Client: The target is a mycothiol-dependent maleylpyruvate isomerase metal-binding domain-containing protein from Intrasporangiaceae.

Target sequence: MTTVTTPGALTDPRPITDLLTPVAAECRRVLEAAADHDWSPRAGDLDWSCSHTAGHVADVLFSYAVQVVARPVDSYLPMEVTVEPSATPDGLVRSVVTCTELLRLACGAAPVGVRAWHPAGMADAEGFAAMGVVEVLVHTHDITSGLGLDWAPPPDLSAPVVTRLFPDAPAGDPAQVLLWCCGRAALPDRPRLETWRWDPTVRR

Starting nanobody, numbered sequentially: QVQLVESGGGLVQPGRSLRLSCAASGYQVGSLREAWYRQAPGKQRELVASIRRTGKINYADSVKGRFTISRDNGKNTVYLQMNSLKPEDTAVYYCNVDWDSYWGQGTQVTVSS

Computed backbone of the complex, before any changes:
């Protein structure tokens, strides 16, 4: 059993928020090892280079942390991060890891009952954390594909976010199911999705 | 659900203009990054123009000075004004919202004499 209730359990456990630490560590391990590669190729099937994709992940994670803190009801704040054009792969990886930690800190500190706007719906702290995990794992898959590396998201980091964000996900290996849910890969009996959506809202 | 519907494509002569529209629903235009991409036959899809939620605009070098991205929040619509059209602008043009998340069906632009 991967979910543990600590003795003297908190009234508001945040198991997906806690996943942001090992997610950042795995992203760092894989992408730092590739820091000497040329990051100008496209990340997987995206229309962006591996460098631009890493910068996008950092900006998205920053924006999610901002949403959890500011709690707007109808928009993002008019703020974003832009990674410098001269950023090295090491600097990009550090930026992603740092923004993953910012999201973890924001979600960990959020009061019970927090809701904030996202284009897919009003989400709680665990919903933003789950979307953050997906952004890191799936775009790390895109980047490693663009760099010619053999890597897949860890199943134990994938399963909780599949459950949280994809209520209609099929059974199967959590890493393969995650990639299918996000339009990156086929499953043996299901074609690759052309479009995909997640649901970060709080369900009854 | 974010939904995007492009219109305004067509066949035009070189040097003429077209204005593409992307009618959006399911979100408020201006609150996300909006972009136009294009894909010519046998080529990869490429960014043409984008406008971020901060208002920052980027253009592909091949269209700078000729194309203008804009938005009308009251009509919930994103526009691409395309002036001084060239045969190399021939492509299917796609409206895109929130980076890689939401795409329209595309509208054909053909520039030929």
């Amino acid at each position: 059993m991967t979910t543990v209730t600590t003795p003297g359990a908190l009234t508001d456990p945040r198991p997906i928020t806690d996943l942001l630490t090992p997610v950042a560590a795995e992203c760092r391990r894989v992408l730092e090892a590739a820091a000497d590669h040329d990051w100008s190729p496209r990340a997987g099937d995206l229309d962006w280079s591996c460098s631009h994709t890493a910068g996008h992940v950092a900006d998205v994670l920053f924006s999610y942390a901002v949403q959890v803190v500011a709690r707007p009801v109808d928009s993002y704040l008019p703020m974003e991060v832009t990674v410098e054009p001269s950023a090295t792969p090491d600097g990009l990886v550090r930026s992603v890891v740092t923004c993953t930690e910012l999201l973890r800190l924001a979600c960990g500190a959020a009061p019970v009952g927090v809701r904030a706007w996202h284009p897919a719906g009003m989400a709680d702290a665990e919903g933003f954390a789950a979307m953050g995990v997906v952004e890191v794992l799936v775009h790390t898959h895109d980047i490693t594909s663009g760099l010619g590396l053999d890597w897949a998201p860890p199943p134990d980091l994938s399963a909780p976010v599949v459950t949280r964000l994809f209520p209609d996900a099929p059974a199967g290996d959590p890493a393969q199911v995650l990639l299918w849910c996000c339009g990156r890969a086929a499953l043996p009996d299901r074609p690759r999705l052309e479009t995909w959506r997640w649901d970060p809202t709080v369900r009854r | 659900q974010v939904q995007l519907v492009e219109s305004g494509g067509g066949l035009v002569q070189p040097g003429r203009s077209l204005r593409l529209s992307c009618a959006a629903s399911g979100y408020q235009v201006g609150s996300l990054r909006e972009a136009w991409y294009r894909q010519a036959p046998g080529k990869q899809r490429e960014l043409v123009a984008s406008i971020r939620r901060t208002g920052k605009i980027n253009y592909a070098d091949s269209v700078k000075g000729r194309f203008t991205i804009s938005r009308d929040n009251g009509k919930n619509t994103v526009y691409l004004q395309m002036n001084s059209l060239k045969p190399e602008d021939t492509a299917v043009y796609y409206c895109n919202v929130d980076w890689d998340s939401y795409w329209g069906q595309g509208t054909q632009v053909t520039v030929s004499s």

Consultant: The structures, and whether an edit helps, harms or preserves binding, are all computed rather than measured.

Client: What would you expect from D100Y in the binder's CDR3?

Consultant: Expect weaker binding. Tyrosine gains hydrogen bonds to the target's D47 and W48, but gives up the aspartate's salt bridge to target R184. Binder T54 also loses a hydrogen bond to target E80. The new contacts apparently cannot replace the charge pair.

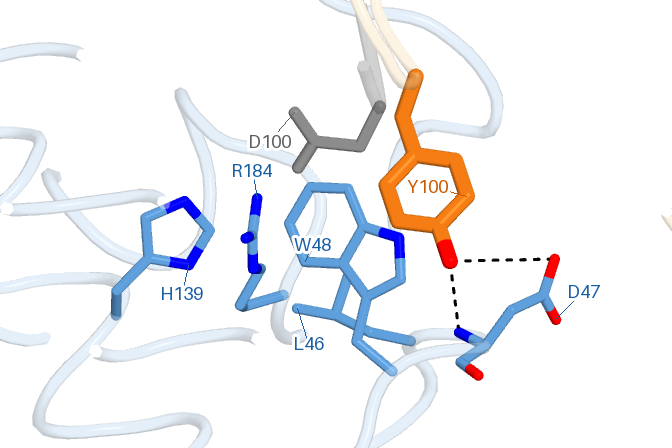
D100Y near target D47, W48 and R184, with the old side chain gray, the new one orange and target residues blue. Dashes in these pictures mark polar contacts in a single prediction; the discussion ignores those that don't recur across predictions.

Client: How would D100N change the interaction?

Consultant: It would weaken it sharply, with no reliable binding arrangement predicted. Asparagine keeps roughly aspartate's shape without its charge, which suggests that charge matters opposite target R184.

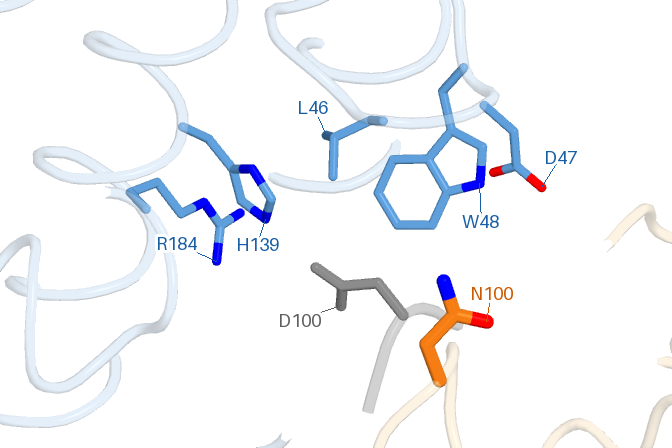
D100N beside target W48 and R184.

Client: Does binding rise after L32M+R53N+D100E?

Consultant: No, predicted binding falls steeply, and the placement becomes uncertain. In the starting design, CDR1's L32 rests against target Y76, W117 and P119, while CDR2's R53 hydrogen-bonds to target S63 and the backbone of L77 and M79. Asparagine may be too short for that, but no single edit can be blamed.

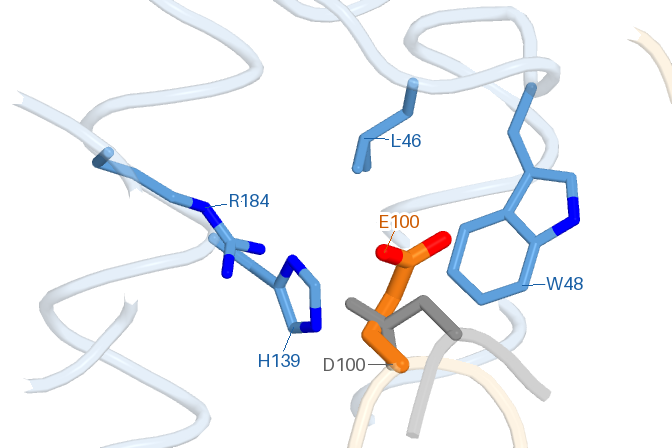
D100E near target W48, H139 and R184.

Client: Would S101E hurt how this binder sticks?

Consultant: Yes, it's predicted to hurt. This CDR3 serine only grazes target R197. Glutamate reaches the target's W196 and W198, but sits close to its E135, where like charges probably repel.

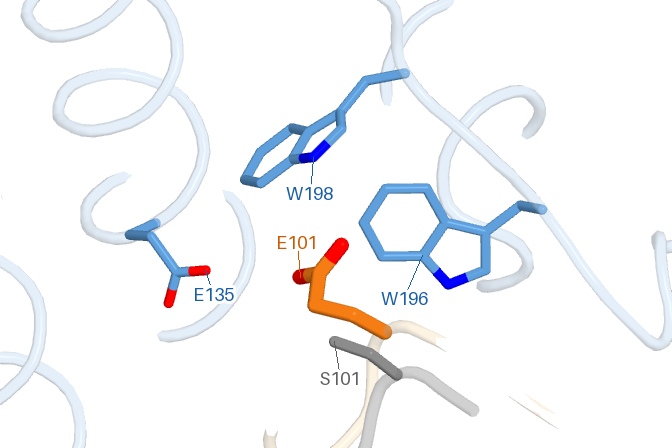
S101E among target E135, W196 and W198.

Client: Would Y102S be a step backward?

Consultant: Yes, a long one in the predictions, which no longer settle on a complex. The CDR3 tyrosine lies against target R197, and serine offers little of that broad surface. The ring may also support the loop's shape.

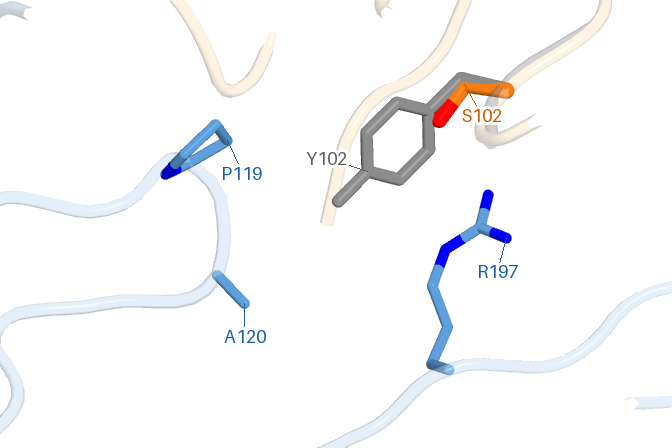
Y102S laid onto the earlier design's pose, near target P119, A120 and R197.

Client: Does R52K weaken or strengthen the association?

Consultant: It is predicted to weaken it greatly, leaving no dependable pose. In CDR2, R52 forms salt bridges with both D59 and E80 of the target. Lysine keeps the charge, so arginine's wide, forked tip is probably what lets it serve both acids.

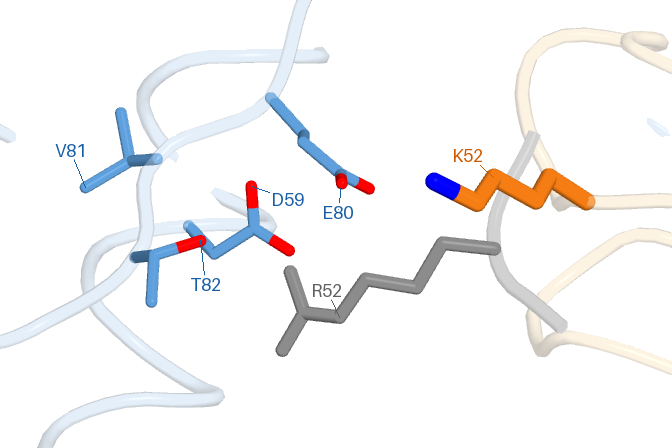
R52K near target D59 and E80.

Client: What should I expect from R52E+R53K+T54L?

Consultant: Expect far weaker binding, with no clear docking position. Glutamate would face the two target acids that R52 pairs with, lysine has fewer hydrogen-bond donors than R53, and leucine lacks the hydroxyl T54 offers target E80. Any of these could contribute.

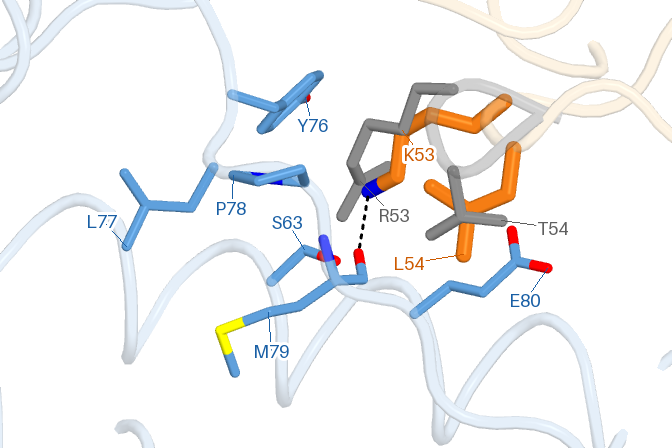
R53K and T54L near target S63, Y76, M79 and E80.

Client: How would L32V+D100L+S101D affect the interaction?

Consultant: It would likely weaken it severely, and the modelled placement is unreliable. This mutant shortens the side chain facing target Y76 and W117, removes the partner of target R184, and adds an acid where glutamate fares poorly. Their effects cannot be separated.

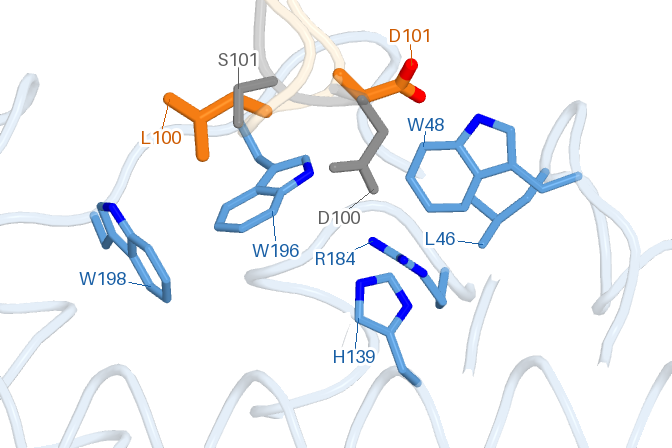
D100L and S101D laid onto the earlier design's pose, near target W48, R184, W196 and W198.

Client: Does binding go up with L32I+T54P+Y102A?

Consultant: No, computed binding drops heavily, without a convincing complex. Isoleucine changes the branching at 32, proline removes T54's hydroxyl and constrains the backbone, and alanine removes the ring at 102. Given Y102S, that ring is a plausible suspect, though it isn't isolated here.

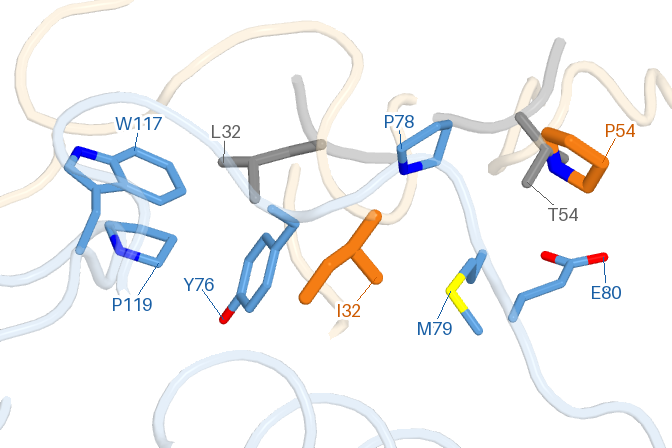
L32I and T54P near target Y76, M79, E80, W117 and P119.

Client: Would R53V+D100F+S101P hurt binding?

Consultant: Yes, it's predicted to hurt badly, and no trustworthy arrangement emerges. Valine cannot make R53's side-chain hydrogen bonds, phenylalanine cannot form a salt bridge with target R184, and proline may distort CDR3. The individual costs are unknown.

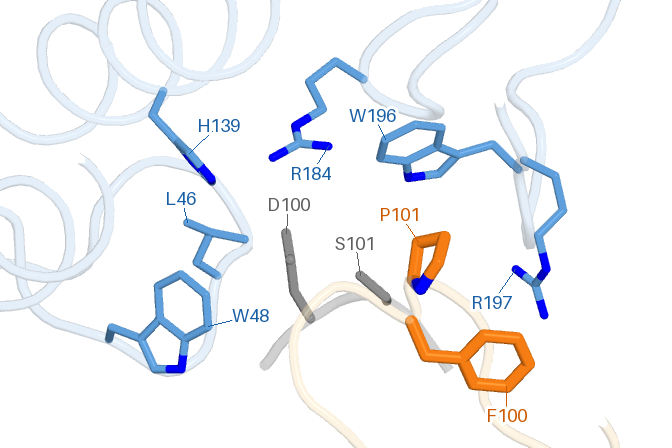
D100F and S101P laid onto the earlier design's pose, near target W48, R184, W196 and R197.

Client: Would Q28K set this binder back?

Consultant: No, it's a predicted step forward. The CDR1 glutamine has no consistent partner, whereas lysine forms a salt bridge with D74 in a target loop. That added charge pair probably explains the gain, and this mutant becomes the current lead.

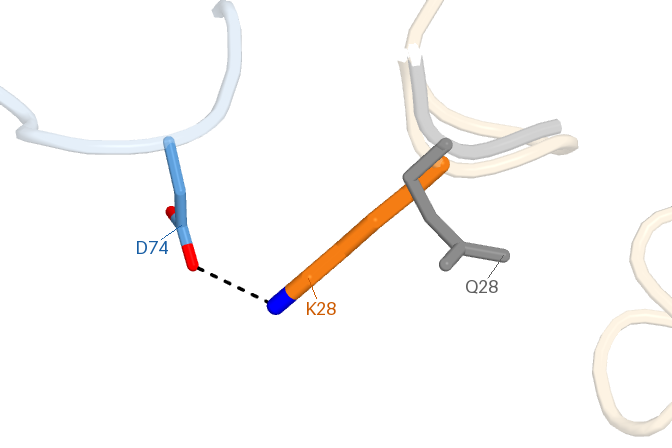
Q28K beside target D74.

Client: Does adding L32D weaken or strengthen the association?

Consultant: Neither, by prediction. Aspartate still touches target Y76 but loses leucine's contacts with W117 and P119, and binder R45 loses its salt bridge to target D47. Meanwhile, binder S31 gains a backbone hydrogen bond with Y76 and binder D98 settles against P119, perhaps compensating. The current lead keeps L32.

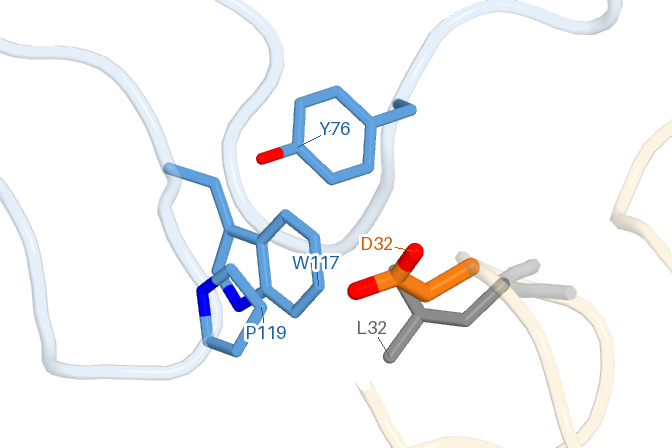
L32D near target Y76, W117 and P119.

Client: What would you expect from T54V+D98N+Y102R?

Consultant: Expect much weaker binding. Valine still touches target M79 and E80 but cannot hydrogen-bond to the acid. In CDR3, residue 98 goes from brushing target P119 to contacting W48, and arginine at 102 trades tyrosine's contacts with P119 and R197 for T195. The lost hydroxyl and ring are plausible causes, neither established by this mutant.

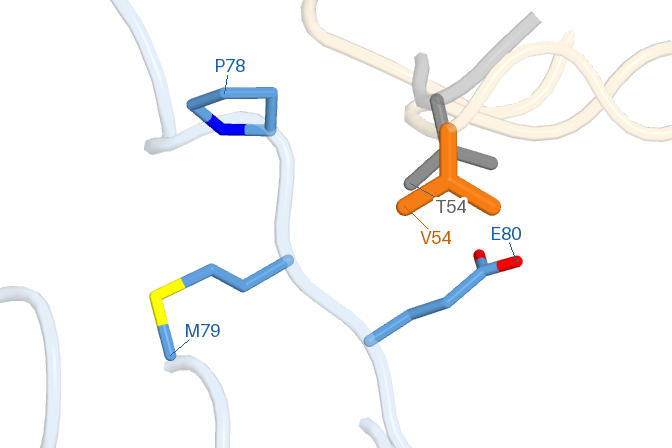
T54V beside target P78, M79 and E80.

Client: How would S101H change the interaction?

Consultant: It likely wouldn't change it much. In the current lead, S101's backbone hydrogen-bonds to target R197. Histidine instead lies against target W196 and W198 and hydrogen-bonds to E135, avoiding the repulsion glutamate would face. The exchange looks even, so the edit isn't kept.

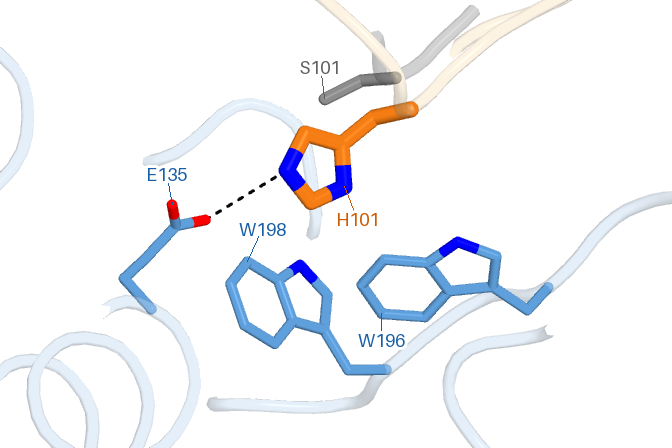
S101H among target E135, W196 and W198.

Client: Does binding rise after W99Y+D100E+S101H?

Consultant: Yes, predicted binding rises. Tyrosine preserves W99's contacts with target W48 and H56. Glutamate leaves W48 but keeps the R184 salt bridge, and its longer side chain reaches target W196 for a hydrogen bond. Histidine nestles against W196 and W198. In the binder's framework, Y37 gains a hydrogen bond to target D47 as R45 loses its salt bridge there.

Since S101H alone changes little, the gain probably involves the other edits or their combination. All three join K28 in the current lead.

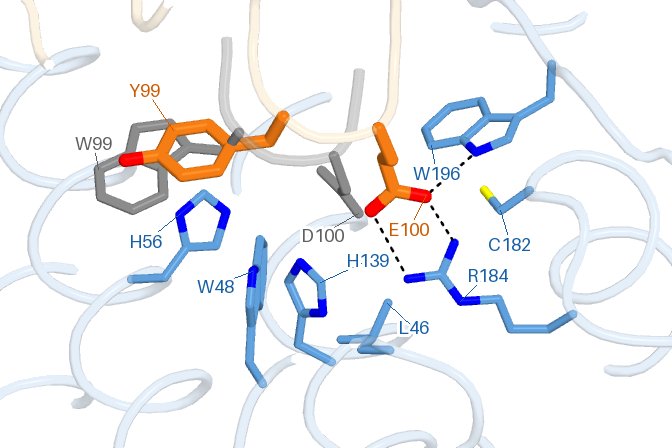
D100E and W99Y near target W48, H56, R184 and W196.

Client: Would Y27N+G30S+N58E hurt how it sticks?

Consultant: No, it should help, according to the predictions. In CDR1, Y27 simply leans on target W117, while asparagine keeps that contact and hydrogen-bonds to both W117 and the backbone of P119. Binder S31 and Y102 gain hydrogen bonds to the target backbone at Y76 and P119 respectively, though R53 loses its bond to L77.

Positions 30 and 58 have no lasting target contact before or after. N27 is the visible explanation, but indirect help from the others remains possible. All three are kept.

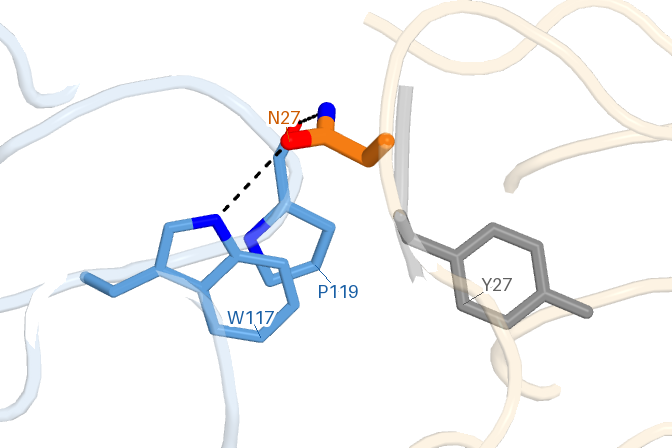
Y27N beside target W117 and P119.

Client: Which design comes out best overall?

Consultant: That last mutant, carrying Y27N+Q28K+G30S+N58E+W99Y+D100E+S101H. Its predicted binding is far better than the start's, and its interface is modelled with confidence.

Final sequence: QVQLVESGGGLVQPGRSLRLSCAASGNKVSSLREAWYRQAPGKQRELVASIRRTGKIEYADSVKGRFTISRDNGKNTVYLQMNSLKPEDTAVYYCNVDYEHYWGQGTQVTVSS

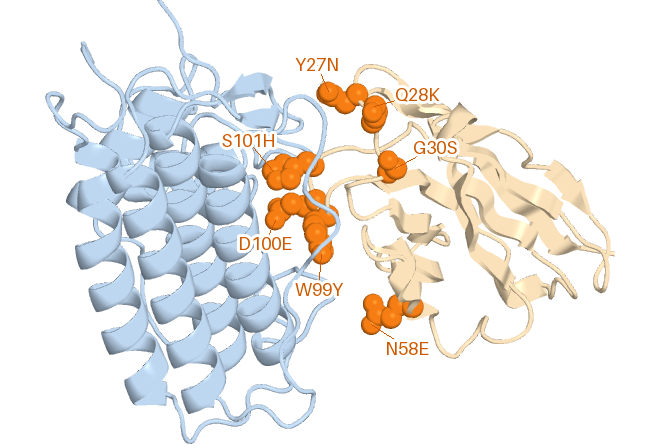
The whole final complex, with the target pale blue, the binder pale orange and side chains that differ from the start as orange spheres.

Client: So what does this target want from a binder?

Consultant: The predictions favor matched charges: arginine at binder position 52 for target D59 and E80, an acid at 100 for R184, and lysine at 28 for D74. They also favor keeping tyrosine at 102, near target P119.

With less direct evidence, they favor R53 and T54 for hydrogen bonds around target S63, M79 and E80, an aromatic ring at 99 against W48 and H56, and asparagine at 27 beside W117. Histidine fits at 101 against W196 and W198, and position 32 tolerates aspartate as well as leucine.

They argue against lysine at 52, a neutral residue at 100, glutamate at 101 near target E135, and shrinking the side chain at 102. Even a close look-alike can be costly when it loses the charge or shape its target partner seems to need.